Changes to a minibinder against a bacterial cupin domain-containing protein

The surface covered by the binder was made mostly of loops in the target, a cupin domain-containing protein, together with a short helical stretch and parts of its strands. The binder, a helical protein of 82 residues, met this surface through helices 1, 2 and 4. All structures and binding outcomes below were predicted by computer, and none was measured.

Target sequence: MKRKLFAALIPGLLILSAPAWAQQGFFVKPLVEQKVTELPPGDLFWHLATFATKDQAQAAAGPLGLVAEYDGKVWLFRLGRAGEGTAGGTRVAEIGPIPRITAQEYLLRVNEAGGPKGSATAAHTHPGSEAFYVLKGELSQKTPHGVARLTAGQSMVGHGTDTPMVVSNSGSDDLREFALFVVDASKPFSSPAQLQ

Starting binder sequence: MDEKLELLIAAFEYIEEAIKKNENPEDALLQIWFFVFAQNTKEIYEKAIEKLKELIEKFKDNKAVKHLEKYKKFIEKKLKKL

Structure prediction before any mutation:
Amino acid sequence: MKRKLFAALIPGLLILSAPAWAQQGFFVKPLVEQKVTELPPGDLFWHLATFATKDQAQAAAGPLGLVAEYDGKVWLFRLGRAGEGTAGGTRVAEIGPIPRITAQEYLLRVNEAGGPKGSATAAHTHPGSEAFYVLKGELSQKTPHGVARLTAGQSMVGHGTDTPMVVSNSGSDDLREFALFVVDASKPFSSPAQLQ
Amino acid sequence: MDEKLELLIAAFEYIEEAIKKNENPEDALLQIWFFVFAQNTKEIYEKAIEKLKELIEKFKDNKAVKHLEKYKKFIEKKLKKL
């Protein structure tokens, strides 16, 4: 294969599948995101639910809901108040209260993340909050505040803006988790950091 | 190790194309940071630094340069500690 043909296939390969280097060890893959200019005042929670169809999830999403297909299911990730239901869906989790930030524009994002046993991120930060929901395996998060551990079905909120963290698979099987973000859209989504 | 170097080179080719298209390379940079840290070898750190230097020079007026410099700084710190 000539170099020009290989170069043409590289863009197509990036469209069709995640790059091989991105699947080595602990991976992070954007699942769905949107930008909003306002968030409601008061305490906010991530409401996670599954739906039979994408149309049903989108009808329930509102301006602060993100819809994605993942692992044969239709998911809705919606910011709302404590105790809000999700009409037409099967409730999975309520995670919060989310540490608040003030920004001119917010990025709401959900990443799929995880990796094989023993894998870990490097130390890094985000310009806002990160919440976690574990689908499979065991997640550990190390920050200056200590170490938190979660297993399948469990969730937590992180410590908020610019807190250095290392996230790892501390279990014996593959880790799969959702990372849910409310961050300042004007700043880099992630930055490298050092964790003592 | 040849396979790990090939993966790293491919990752930086992806970054270069993203910058050329005025696309945001930040997610790929984070994955490179996780990848090189996981390898934790002199050869991988040195190659990553070499590639980051090349991109910074090539795109010196691009807003991506601040992100490239930040990752290069942290990779250089890791190399010094080996």

Each round altered the incumbent, the best design up to that point, and was compared with it. All changes were made in the binder.

Round 1 introduced K81R in helix 4, where the lysine only grazed target Q194. With K81R applied, predicted binding was reduced, and the starting design stayed. The arginine kept the positive charge but made no lasting contact, and so marginal a difference did not readily explain the decline.

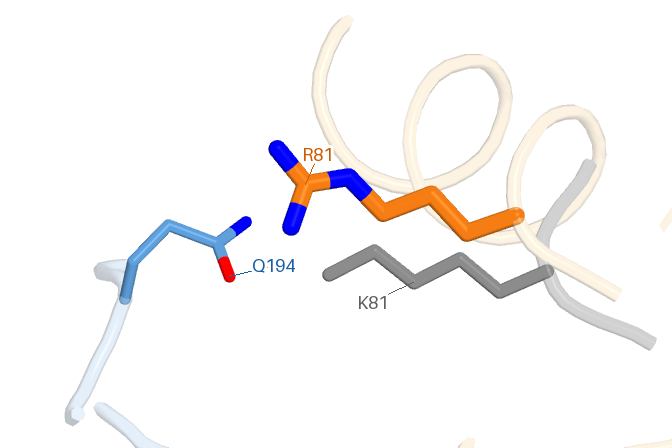
K81R near target Q194, with the old side chain in gray, the new one in orange and target residues in blue. Only one of the repeated predictions is pictured each time, with dashes for its possible hydrogen bonds; only those that persist from model to model count as bonds in the text.

Round 2 made L7D in helix 1, where the leucine lay against target A20, W21 and Q24. Predicted binding by this variant trailed that of the incumbent. The aspartate scarcely reached W21, and binder K4 and F35 both lost their contact with target Q24. A short, charged side chain was probably a poor cover for this largely nonpolar patch.

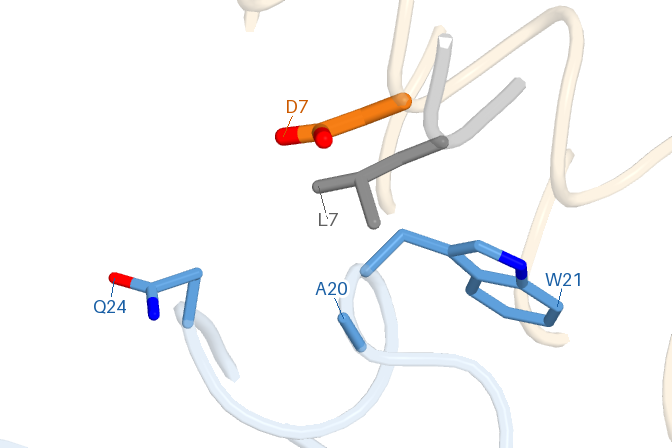
L7D with target A20, W21 and Q24.

Round 3 tested K78A, at a helix 4 lysine with no persistent target contact. Once this change was made, the modelled interaction was strengthened, and the variant became the incumbent. The alanine made no lasting contact either. Its preference for helices may have helped, but the contacts offered no explanation.

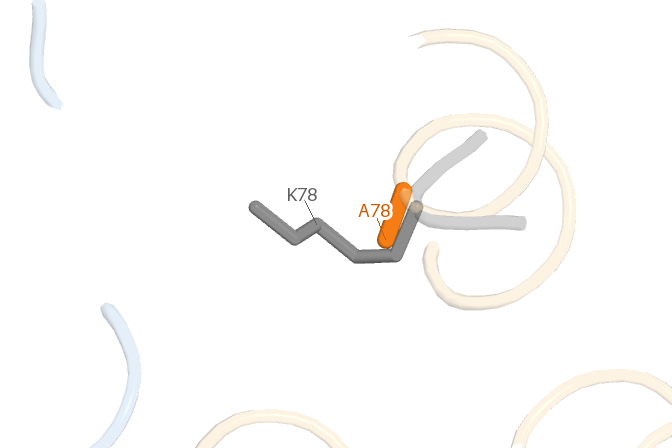
K78A, with no target residue close enough to be drawn.

Round 4 combined L7I with Q31N in helix 2. The leucine had rested on target W21 and Q24, and the glutamine on target W21, A22 and F27. The model indicated a weaker interface, and both changes were dropped. The binder shifted, although I7 kept the leucine's partners. N31 touched W21 and hydrogen-bonded to the backbone of target V28, but lost A22 and F27, perhaps because it was a methylene shorter.

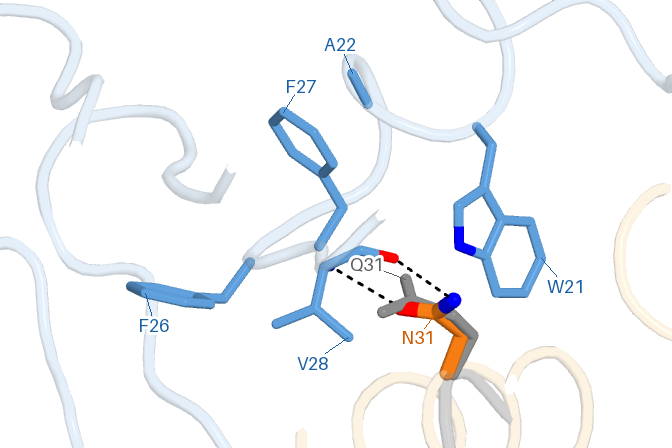
Q31N with target W21, A22, F26, F27 and V28.

Round 5 examined L7I alone, again replacing the leucine beside target W21 and Q24. Predicted binding was maintained, and the incumbent was kept. The isoleucine still covered W21, though not Q24. Another aliphatic residue thus seemed tolerable here, which pointed to Q31N, alone or in combination, as the liability in round 4.

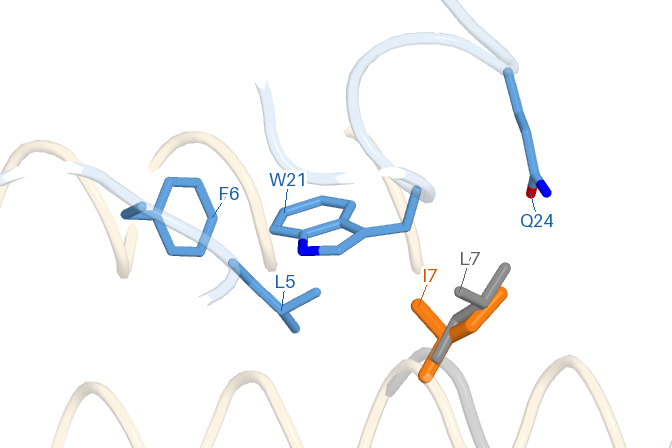
L7I with target L5, F6, W21 and Q24.

Round 6 made Y71R in helix 4, where the tyrosine lay against target P192. Predicted binding fell far behind that of the incumbent. The model could not place the variant reliably, so its contacts were unknown. Aromatic rings pack well against proline, and a flexible, charged arginine presumably could not supply the same surface.

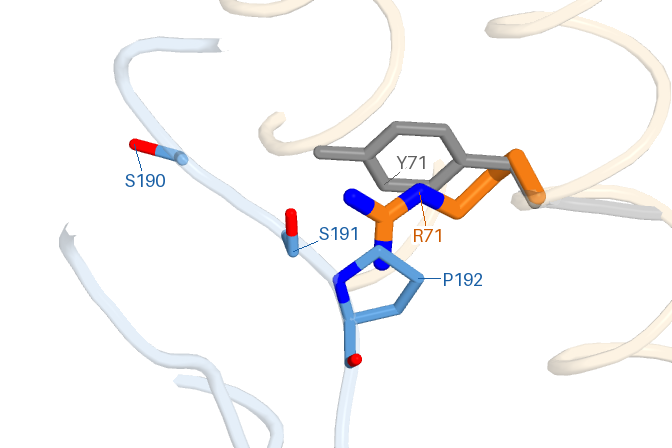
Y71R laid onto the earlier design's pose, with target S190, S191 and P192.

Round 7 paired E13D in helix 1 with E26D in helix 2. E13 had no regular target partner, whereas E26 rested against target P188. With both made, the modelled interaction was severely undermined, and no dependable binding position emerged. Aspartate keeps the charge of glutamate but has less reach and suits helices less well, so either change could have contributed.

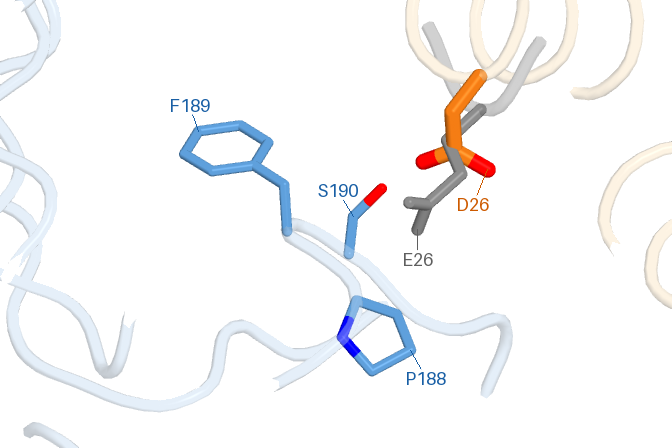
E26D with target P188, F189 and S190.

Round 8 brought together I9F in helix 1 and L30F in helix 2. I9 made no sustained target contact, while L30 sat against target H124 and S190. The model indicated a much weaker interface and did not settle on an arrangement. A rigid ring may have crowded the space at position 30, although an effect of I9F on the binder's fold could not be excluded.

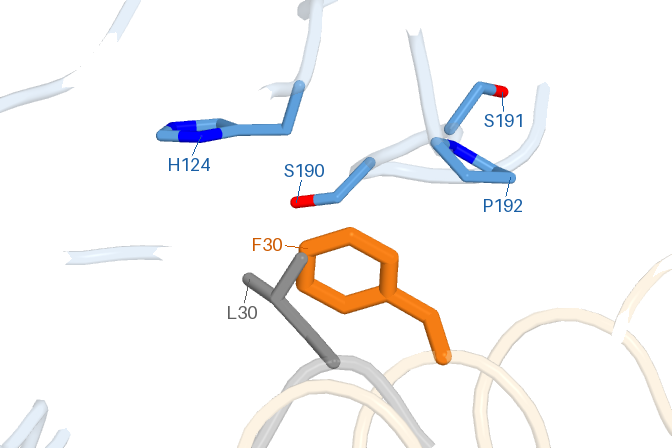
L30F with target H124, S190, S191 and P192.

Round 9 joined E26D to F74V in helix 4. The glutamate had touched target P188, and the phenylalanine had spanned target P192, A193 and Q194. With these changes applied, predicted binding was greatly reduced, and the binder's placement was uncertain. Valine was probably too small to cover that stretch, but E26D had also been present in round 7, and neither change was tested alone.

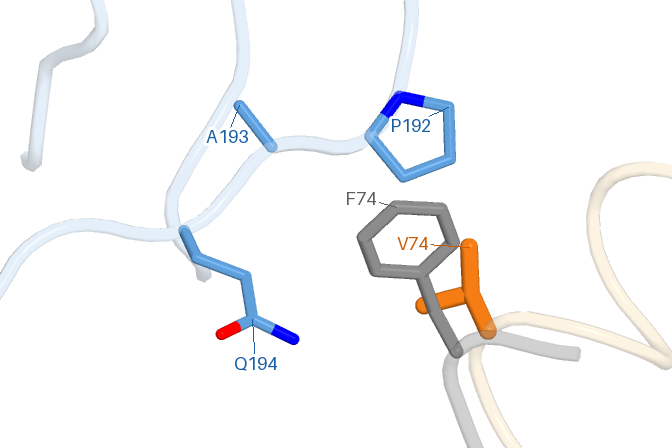
F74V with target P192, A193 and Q194.

Round 10 introduced F34N in helix 2, where the ring lay across target T121, A122 and H124. Predicted binding by the variant trailed that of the incumbent by a wide margin, with no trustworthy model of the complex. This single change suggested that the loop needed a broad nonpolar face, which a small amide could not provide.

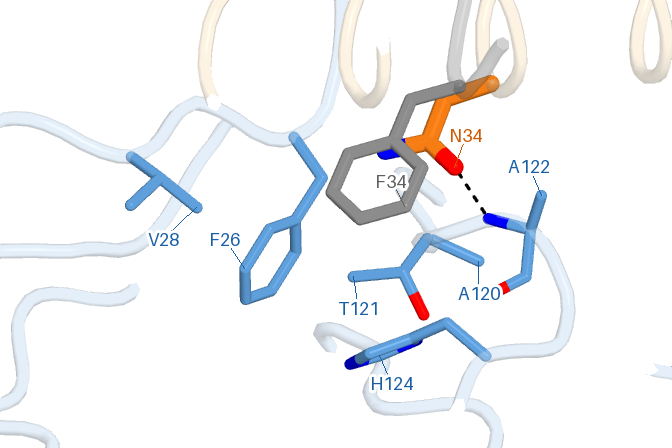
F34N with target F26, V28, A120, T121, A122 and H124.

Round 11 combined W33Y in helix 2 with K70R in helix 4. The tryptophan had touched target A122 and P192 and hydrogen-bonded to the backbone of target A123. The lysine had touched target P192 and hydrogen-bonded to target S191. Once both changes were made, the modelled interaction was greatly strengthened, and this variant, still carrying K78A, became the incumbent.

Y33 kept the tryptophan's contacts, added packing against target A123 and formed a further hydrogen bond to the backbone of target A193. R70 instead lay against target P188 and bonded to the backbone of target S190. Binder F34 gained target V28, while binder L30 lost target H124. The tyrosine hydroxyl can both donate and accept hydrogen bonds, which may have helped it bridge the loops, but the credit could not be divided between the changes.

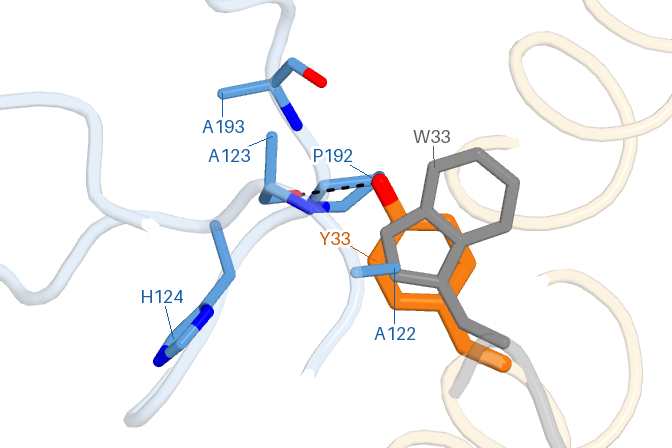
W33Y with target A122, A123, H124, P192 and A193.

Round 12 made L7I and F74I. In the incumbent, L7 touched target A20, W21 and Q24, and F74 covered target P192, A193 and Q194. The model indicated a weaker interface, and the pair was discarded. I7 retained only W21 and I74 lost Q194, although binder R70 gained target P192. Since L7I had been neutral in an earlier background, the smaller side chain at position 74 was the likelier cause.

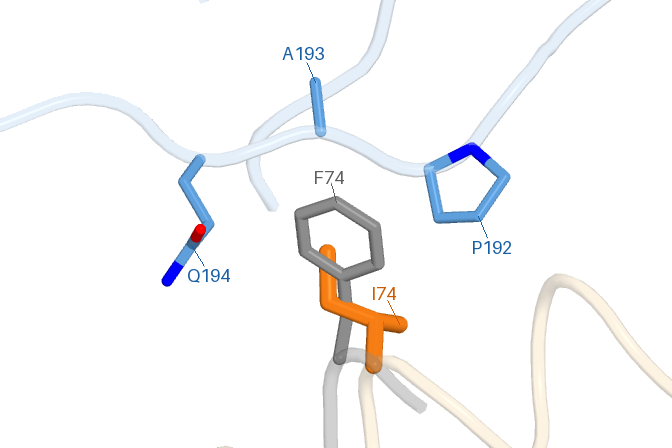
F74I with target P192, A193 and Q194.

Round 13 tested A28L and F37L, both in helix 2, where the alanine met target W21 and the phenylalanine met target A122. With these applied, predicted binding was sharply reduced. L28 held no lasting contact, whereas L37 still reached A122. Binder Y33 stopped packing against target A123, and binder F35 lost target Q24. Leucine may have been too bulky beside W21, but the lost ring at position 37 could also have mattered.

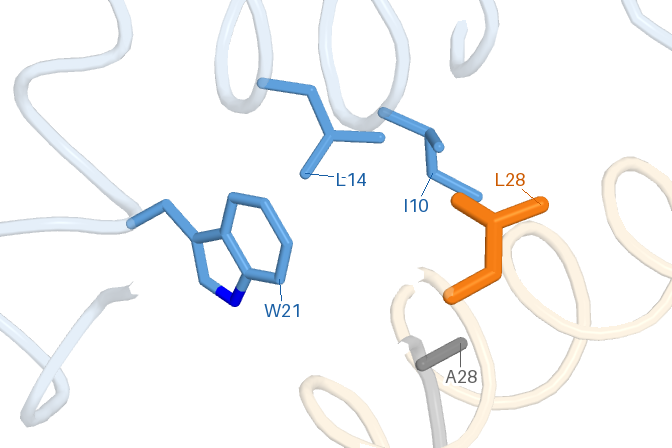
A28L with target I10, L14 and W21.

Round 14 introduced Y14H in helix 1, where the tyrosine touched target P19. Predicted binding resembled that of the incumbent, which was retained. The histidine had no consistent partner, and binder F35 and F74 lost target Q24 and Q194, respectively. These contacts therefore seemed dispensable in this setting.

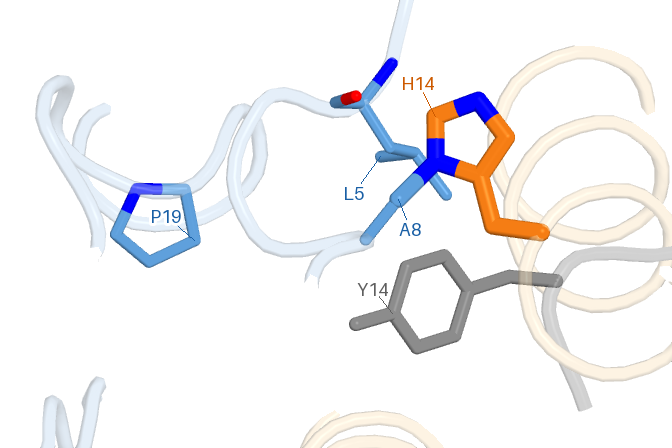
Y14H with target L5, A8 and P19.

Round 15 made Y71I, replacing the ring that lay against target P192. Once it was made, the modelled interaction was undermined, and the incumbent stood. The isoleucine hardly met P192, and the binder moved. Binder F35 gained target W21, but binder H67 and R70 lost target P188, and binder Y33 lost its bond to target A193. Together with Y71R, this suggested that the flat ring helped seat the binder in a way that nonpolar character alone did not.

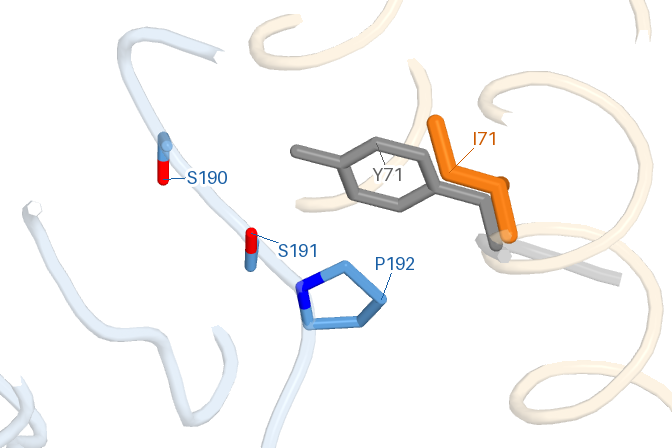
Y71I with target S190, S191 and P192.

The best design overall was that of round 11, carrying W33Y, K70R and K78A. It was predicted to bind far better than the starting design, and its interface was modelled with confidence.

Final binder sequence: MDEKLELLIAAFEYIEEAIKKNENPEDALLQIYFFVFAQNTKEIYEKAIEKLKELIEKFKDNKAVKHLERYKKFIEKALKKL

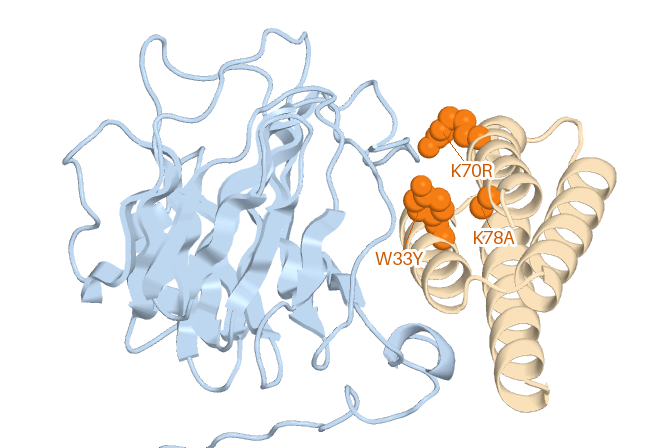
The final complex, with the target in pale blue, the binder in pale orange and side chains that differ from the start as orange spheres.

Overall, the predictions favored aromatic cover of the target's loops, with binder F34 over target T121, A122 and H124, and binder Y71 and F74 around target P192. They also favored binder Y33 and R70 as a pair, hydrogen-bonding to the target backbone at A123, A193 and S190. Near target W21, they supported leucine or isoleucine at binder position 7, glutamine at 31 and, less certainly, alanine at 28. Binder D27 formed a salt bridge with target R109 but was never varied. At the periphery, the binder did better with alanine than lysine at 78, and with lysine than arginine at 81.

The predictions argued against aspartate at binder position 7, asparagine at 34 and arginine or isoleucine at 71. From paired changes alone, they also advised caution over shortening binder residues 26, 31, 37 or 74, or enlarging 28 or 30.